Mutations in a minibinder against Mycobacterium tuberculosis uS4

The starting design is a helical minibinder of 71 residues that sits against strands and loops of its target, the small ribosomal subunit protein uS4 from Mycobacterium tuberculosis. All structures and binding outcomes here are computed rather than measured.

Target sequence: MARYTGPVTRKSRRLRTDLVGGDQAFEKRPYPPGQHGRARIKESEYLLQLQEKQKARFTYGVMEKQFRRYYEEAVRQPGKTGEELLKILESRLDNVIYRAGLARTRRMARQLVSHGHFNVNGVHVNVPSYRVSQYDIVDVRDKSLNTVPFQIARETAGERPIPSWLQVVGERQRVLIHQLPERAQIDVPLTEQLIVEYYSK

Starting design: QDARIDAIIDEKLKELGGMKLSPAERARARKHFFELLQYFKANPGTSKAEQNKLFHKAIGRATIEQHLAEQ

Helix 3 of the binder supplies most of the interface. H56 rests against target N121 and hydrogen bonds to its backbone. K57 hydrogen bonds to target S133 and the Q134 backbone and forms a salt bridge with D136. Further along, R61 lies against target Y135, T63 against L176, I64 against Y135, L176 and H178, and H67 against Q167. In a binder loop, L16 contacts target N121 and I137 and makes a backbone hydrogen bond to R174, which binder M19 also touches.

Each variant is made from the incumbent, the best design so far, and compared with it. All mutations are in the binder, and residues numbered above 71 belong to the target.

1. T63→I changes a helix 3 residue that rests on target L176. In this variant, predicted recognition of the target is improved, and it becomes the incumbent. I63 meets the same leucine. Exchanging a hydroxyl for a larger hydrocarbon group probably suits this nonpolar partner better.

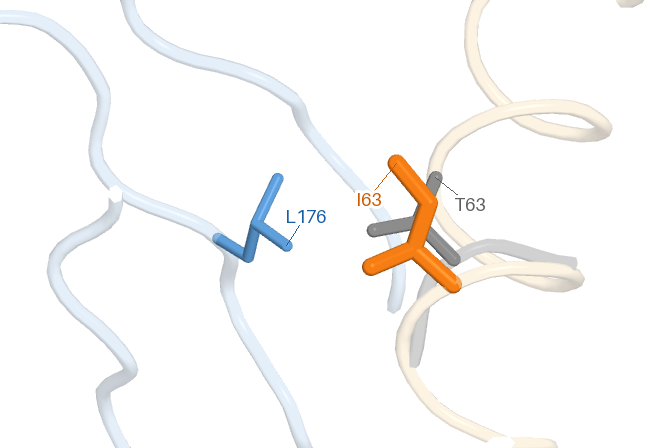
T63→I beside target L176, with the old side chain in gray, the new one in orange and the target residue in blue. Each close-up shows one of several predicted models, with close polar atoms joined by dashes; the discussion ignores those that don't recur across predictions.

2. K41→R alters a helix 2 position with no persistent target contact. The variant's predicted binding parallels that of the incumbent, which stays. R41 also makes no lasting contact, and although packing changes elsewhere, a swap that preserves charge away from the interface appears to matter little.

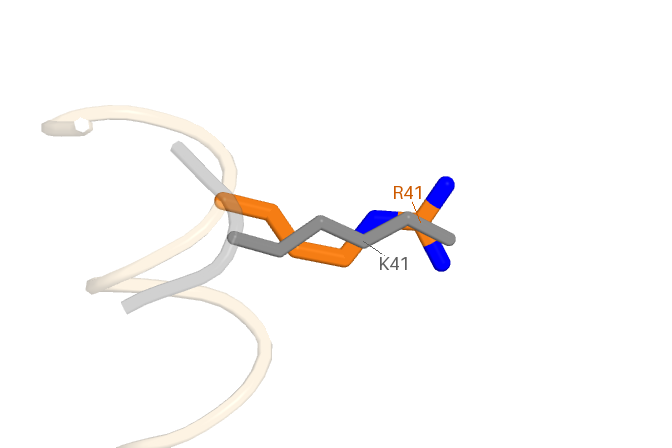
K41→R, with no target residue near enough to be drawn.

3. G60→A adds a methyl group where helix 3 only grazes target Y135 and I137. The binder is predicted to underperform the incumbent by a wide margin, and G60 stays. A60 settles against both residues, but binder H56 loses its packing with N121, K57 its hydrogen bond to S133, and I59 its contact with I137. In this background, the added bulk may unsettle neighboring interactions.

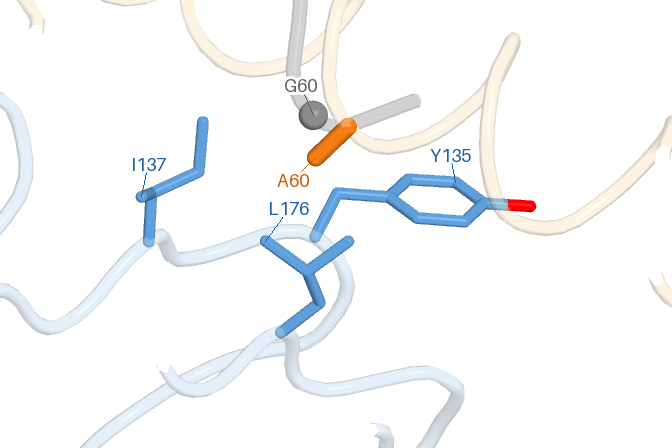
G60→A with target Y135, I137 and L176.

4. K57→L replaces the lysine that touches target N121, hydrogen bonds to S133 and the Q134 backbone, and pairs with D136. Predicted recognition is far poorer than in the incumbent. L57 only brushes Q134 and Y135, the binder shifts, and L16 and M19 lose their interactions with target R174. Leucine offers D136 neither a charge nor a hydrogen bond donor, which likely removes an anchor.

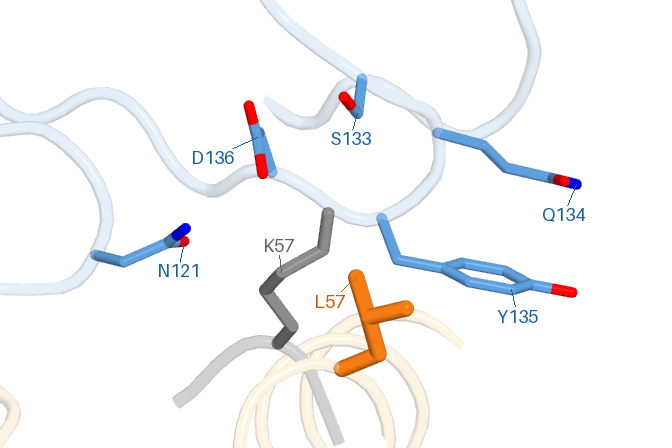
K57→L with target N121, S133, Q134, Y135 and D136.

5. H67→R places a long, charged side chain near the end of helix 3, where histidine lies against target Q167. The variant's modelled binding falls below the incumbent's. R67 merely skims Q167, V168 and V169. The flexible arginine may sit less well here than the ring, and gains elsewhere, such as binder L68 meeting target H178, apparently do not compensate.

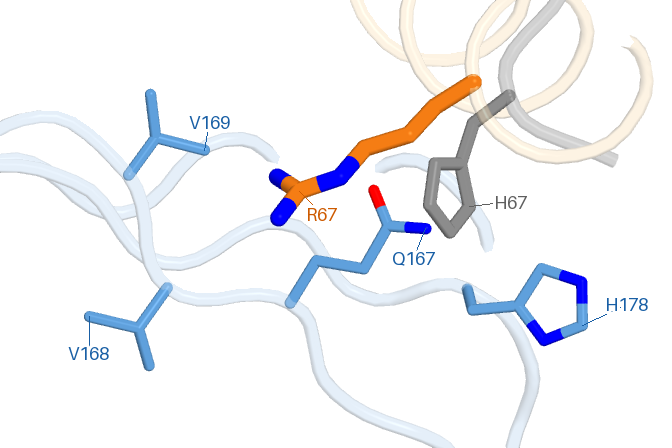
H67→R with target Q167, V168, V169 and H178.

6. L16→Q + I64→W + L68→H spans the loop and helix 3. L16 contacts target I137 and R174, I64 lies on Y135, L176 and H178, and L68 grazes H178. The binder is predicted to match the incumbent, so none is kept. Q16 preserves the loop contacts, W64 extends to target W165, L166, Q167 and I177 with a hydrogen bond to the I177 backbone, and H68 hydrogen bonds to H178. Loss of the H56 bond to target N121 and of the H67 contact with Q167 may offset these gains, but the individual effects cannot be separated.

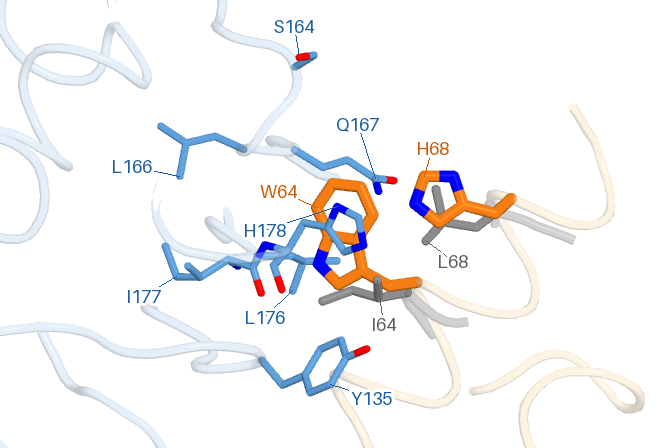
I64→W and L68→H with target Y135, L166, Q167, L176, I177 and H178.

7. A3→P + K20→Q + H67→Y changes helix 1 and loop residues that lack stable target contacts, along with the histidine on target Q167. Predicted recognition is far poorer than in the incumbent. Y67 reaches both Q167 and H178, P3 and Q20 stay off the target, and binder I59 leaves I137. These contacts do not explain so large a drop, and no single mutation can be blamed.

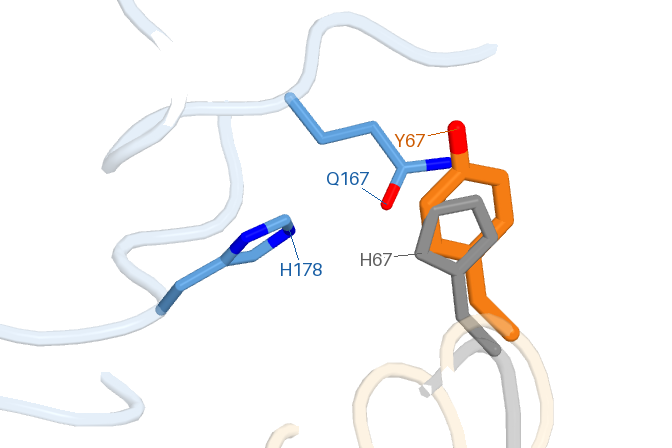
H67→Y with target Q167 and H178.

8. H67→S puts a small polar side chain in place of the ring that meets target Q167. The variant's computed binding trails the incumbent's. S67 has no lasting contact, while binder K57 loses its bond to the Q134 backbone and I64 its packing with L176. Serine is probably too short to support this end of the helix in the current design.

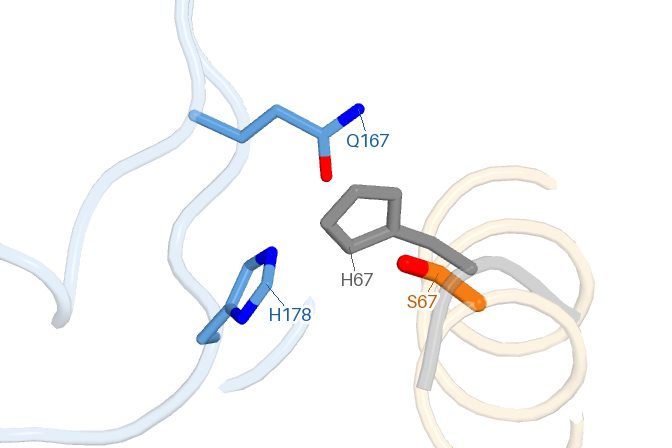
H67→S with target Q167 and H178.

9. H67→G removes the side chain facing target Q167 altogether. The binder is predicted to underperform the incumbent, so H67 remains. G67 does not engage the target. As with serine, losing the Q167 contact seems costly in this background, and glycine's low helix propensity may contribute.

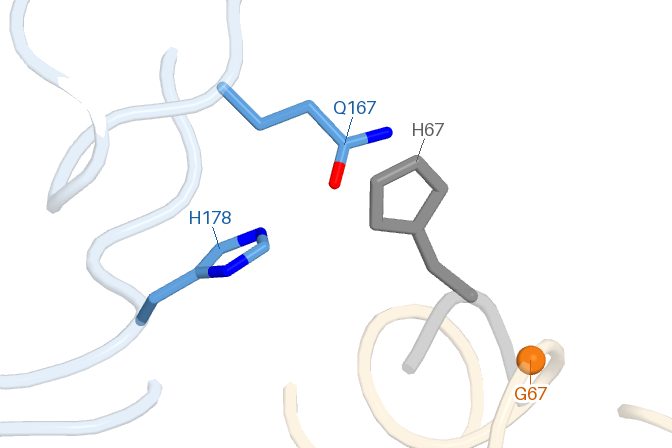
H67→G with target Q167 and H178.

10. R4→N + E15→G + G60→A changes two helix 1 residues without persistent target contacts and the glycine that grazes target Y135 and I137. Predicted recognition is slightly improved, and all three mutations enter the incumbent. A60 fits against Y135 and I137. Binder I59 again loses I137, but the H56 and K57 interactions lost in variant 3 are spared. Because G60→A alone was strongly unfavorable, one or both helix 1 mutations may help accommodate it, although neither N4 nor G15 engages the target.

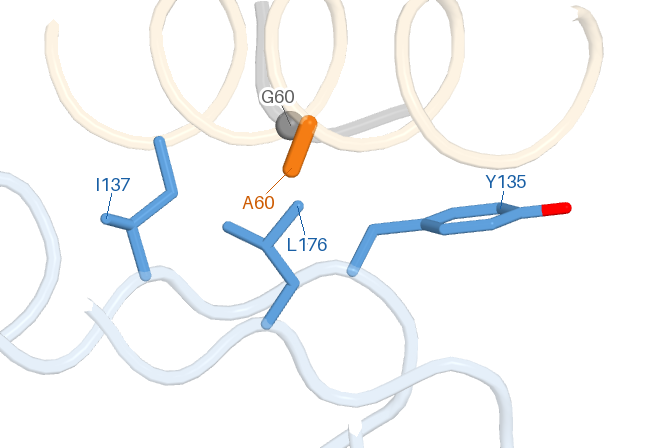
G60→A with target Y135, I137 and L176.

11. G17→P changes a loop glycine in light contact with target R172. The variant's predicted binding far outperforms the incumbent's, and it becomes the new incumbent. P17 rests against target D142 and makes backbone hydrogen bonds to R172 and R174, while binder H56 gives up its bond to the N121 backbone. Proline restricts backbone motion and plausibly holds the loop in a shape suited to these partners.

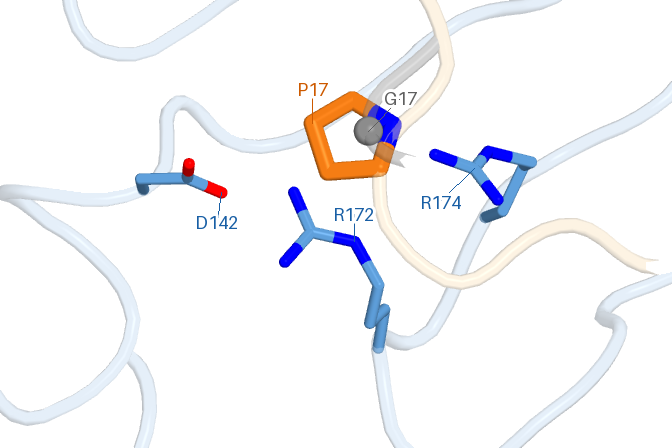
G17→P with target D142, R172 and R174.

12. R61→M substitutes an uncharged side chain for the helix 3 arginine lying on target Y135. The binder is expected to underperform the incumbent by a large margin. M61 still contacts Y135, but binder K57 loses its bond to the Q134 backbone. Packing alone seems insufficient, perhaps because arginine's flat, positive end group interacts favorably with the aromatic ring.

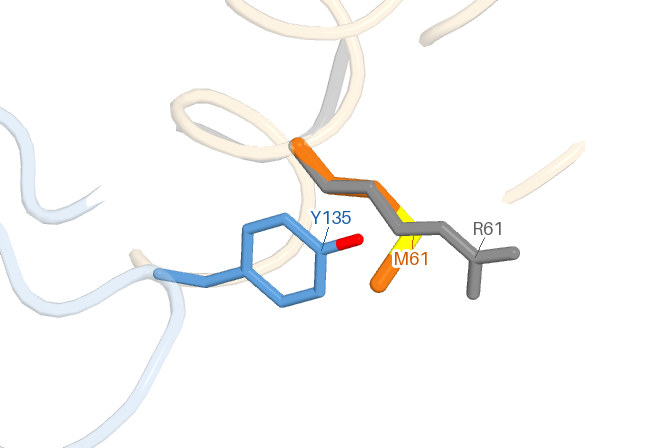
R61→M with target Y135.

13. H67→G, now made in the incumbent carrying P17, again removes the ring that rests on target Q167. Predicted recognition is about equal to that of the incumbent, which is retained. G67 makes no stable contact, and the rest of the interface holds. The contrast with variant 9 suggests that the mutations adopted since then reduce reliance on this position.

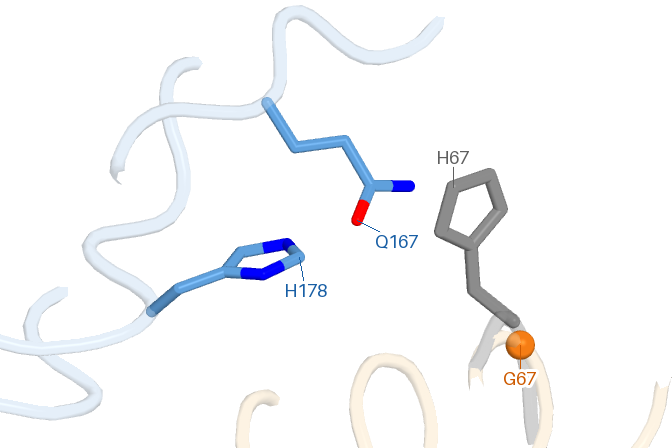
H67→G with target Q167 and H178.

14. R61→T puts a short, branched residue where arginine meets target Y135. The variant's modelled binding falls far below the incumbent's. T61 has no lasting target contact, and the binder adopts a different placement. Together with variant 12, this suggests that both the reach and the charged end of arginine matter.

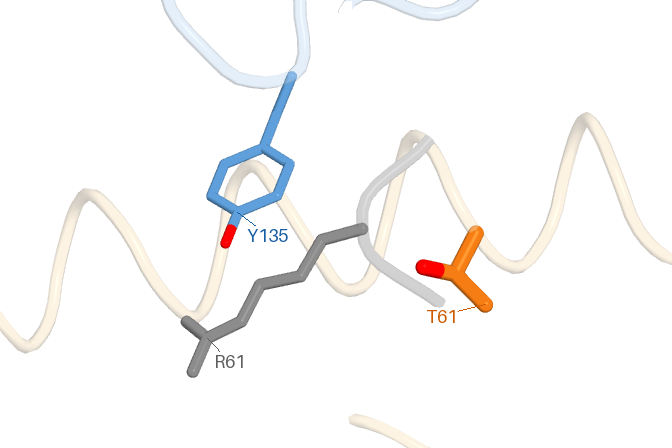
R61→T with target Y135.

15. K57→W replaces the lysine that bonds to target S133, Q134 and D136 and lies against Y135. The binder is predicted to match the incumbent, and K57 stays. W57 rests on S133 and Y135 and hydrogen bonds to D136, while binder N52 and H56 gain bonds to the N121 backbone. Unlike leucine, tryptophan has an NH group to offer D136, which together with the added contacts may make up for the salt bridge.

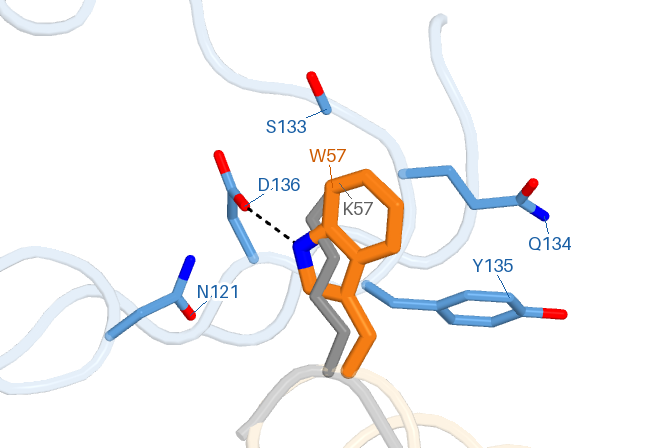
K57→W with target N121, S133, Q134, Y135 and D136.

16. G18→L enlarges the loop residue after P17, a glycine that just brushes target R174. Predicted recognition is poorer than in the incumbent. L18 gains packing against target Q173, so the contacts do not explain the decline. The loop may favor a backbone conformation that glycine adopts more easily.

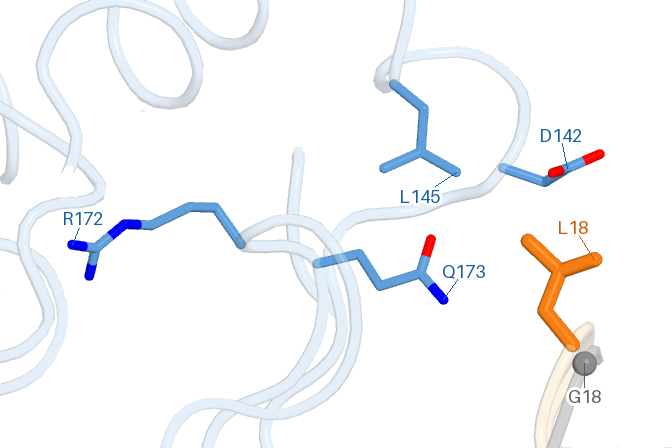
G18→L with target D142, L145, R172 and Q173.

17. M19→N introduces a shorter, polar side chain where the loop leans on target R174. The variant's computed binding is far weaker than the incumbent's. N19 does not hold the target, and the binder shifts. P17 picks up target G122 and D139, but L16 loses I137, H56 loses N121, and K57 loses its bond to S133. Methionine's long nonpolar chain probably helps keep the loop, and with it the binder, in position.

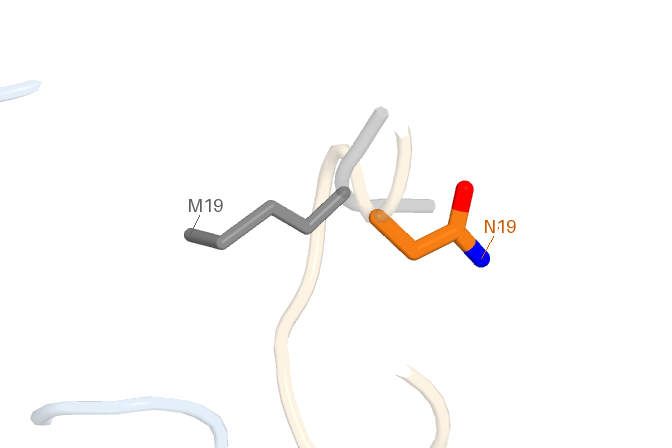
M19→N with the old binder overlaid on the new placement and no target residue near enough to be drawn.

18. K31→A + E50→R + H67→M alters residues in helices 2 and 3 that lack stable target contacts, plus the histidine on target Q167. The binder is predicted to match the incumbent, and the mutations are not kept. M67 maintains the Q167 contact, and A31 and R50 remain unengaged. Binder N52 and H56 bond to the N121 backbone and A60 reaches L176, apparently with little net benefit.

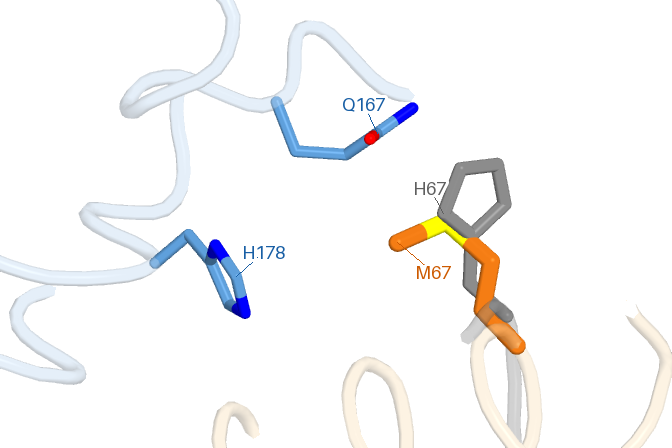
H67→M with target Q167 and H178.

The best design overall is variant 11, which carries R4→N + E15→G + G17→P + G60→A + T63→I. Its predicted binding is far better than that of the starting design, and its interface is modelled with confidence.

Final design: QDANIDAIIDEKLKGLPGMKLSPAERARARKHFFELLQYFKANPGTSKAEQNKLFHKAIARAIIEQHLAEQ

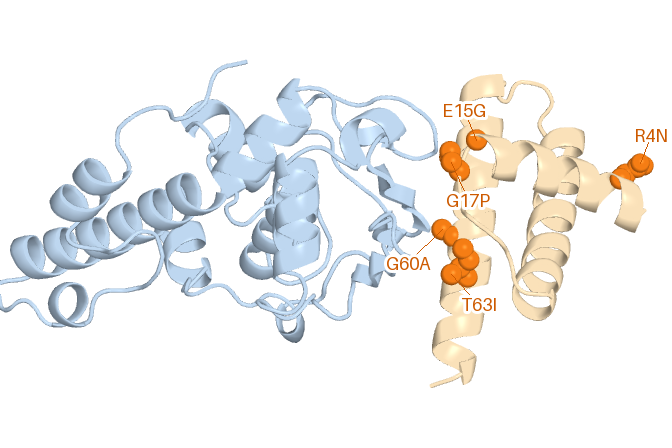
The final complex, with the target in pale blue, the binder in pale orange and side chains that differ from the start as orange spheres.

The predictions favor a binder that lays helix 3 across the target strands bearing Y135, I137 and L176 while a loop engages target D142, R172 and R174. In that loop they favor proline at 17, glycine over leucine at 18, and methionine over asparagine at 19. On the helix, they favor arginine at 61 against target Y135, nonpolar isoleucine at 63 against L176, and a side chain at 57 that can bond to D136, either lysine or tryptophan. I64 packs across target Y135, L176 and H178, and a combination that enlarges it brings no net gain.

Other preferences depend on context. Alanine at 60 is accepted alongside the helix 1 mutations but strongly disfavored alone. Histidine at 67 is a sound default against target Q167, since arginine, serine and glycine all lower predicted binding in an earlier incumbent, although the final design tolerates glycine. The predictions argue most strongly against leucine at 57, methionine or threonine at 61, and asparagine at 19, and they do not reliably reward extra contacts alone.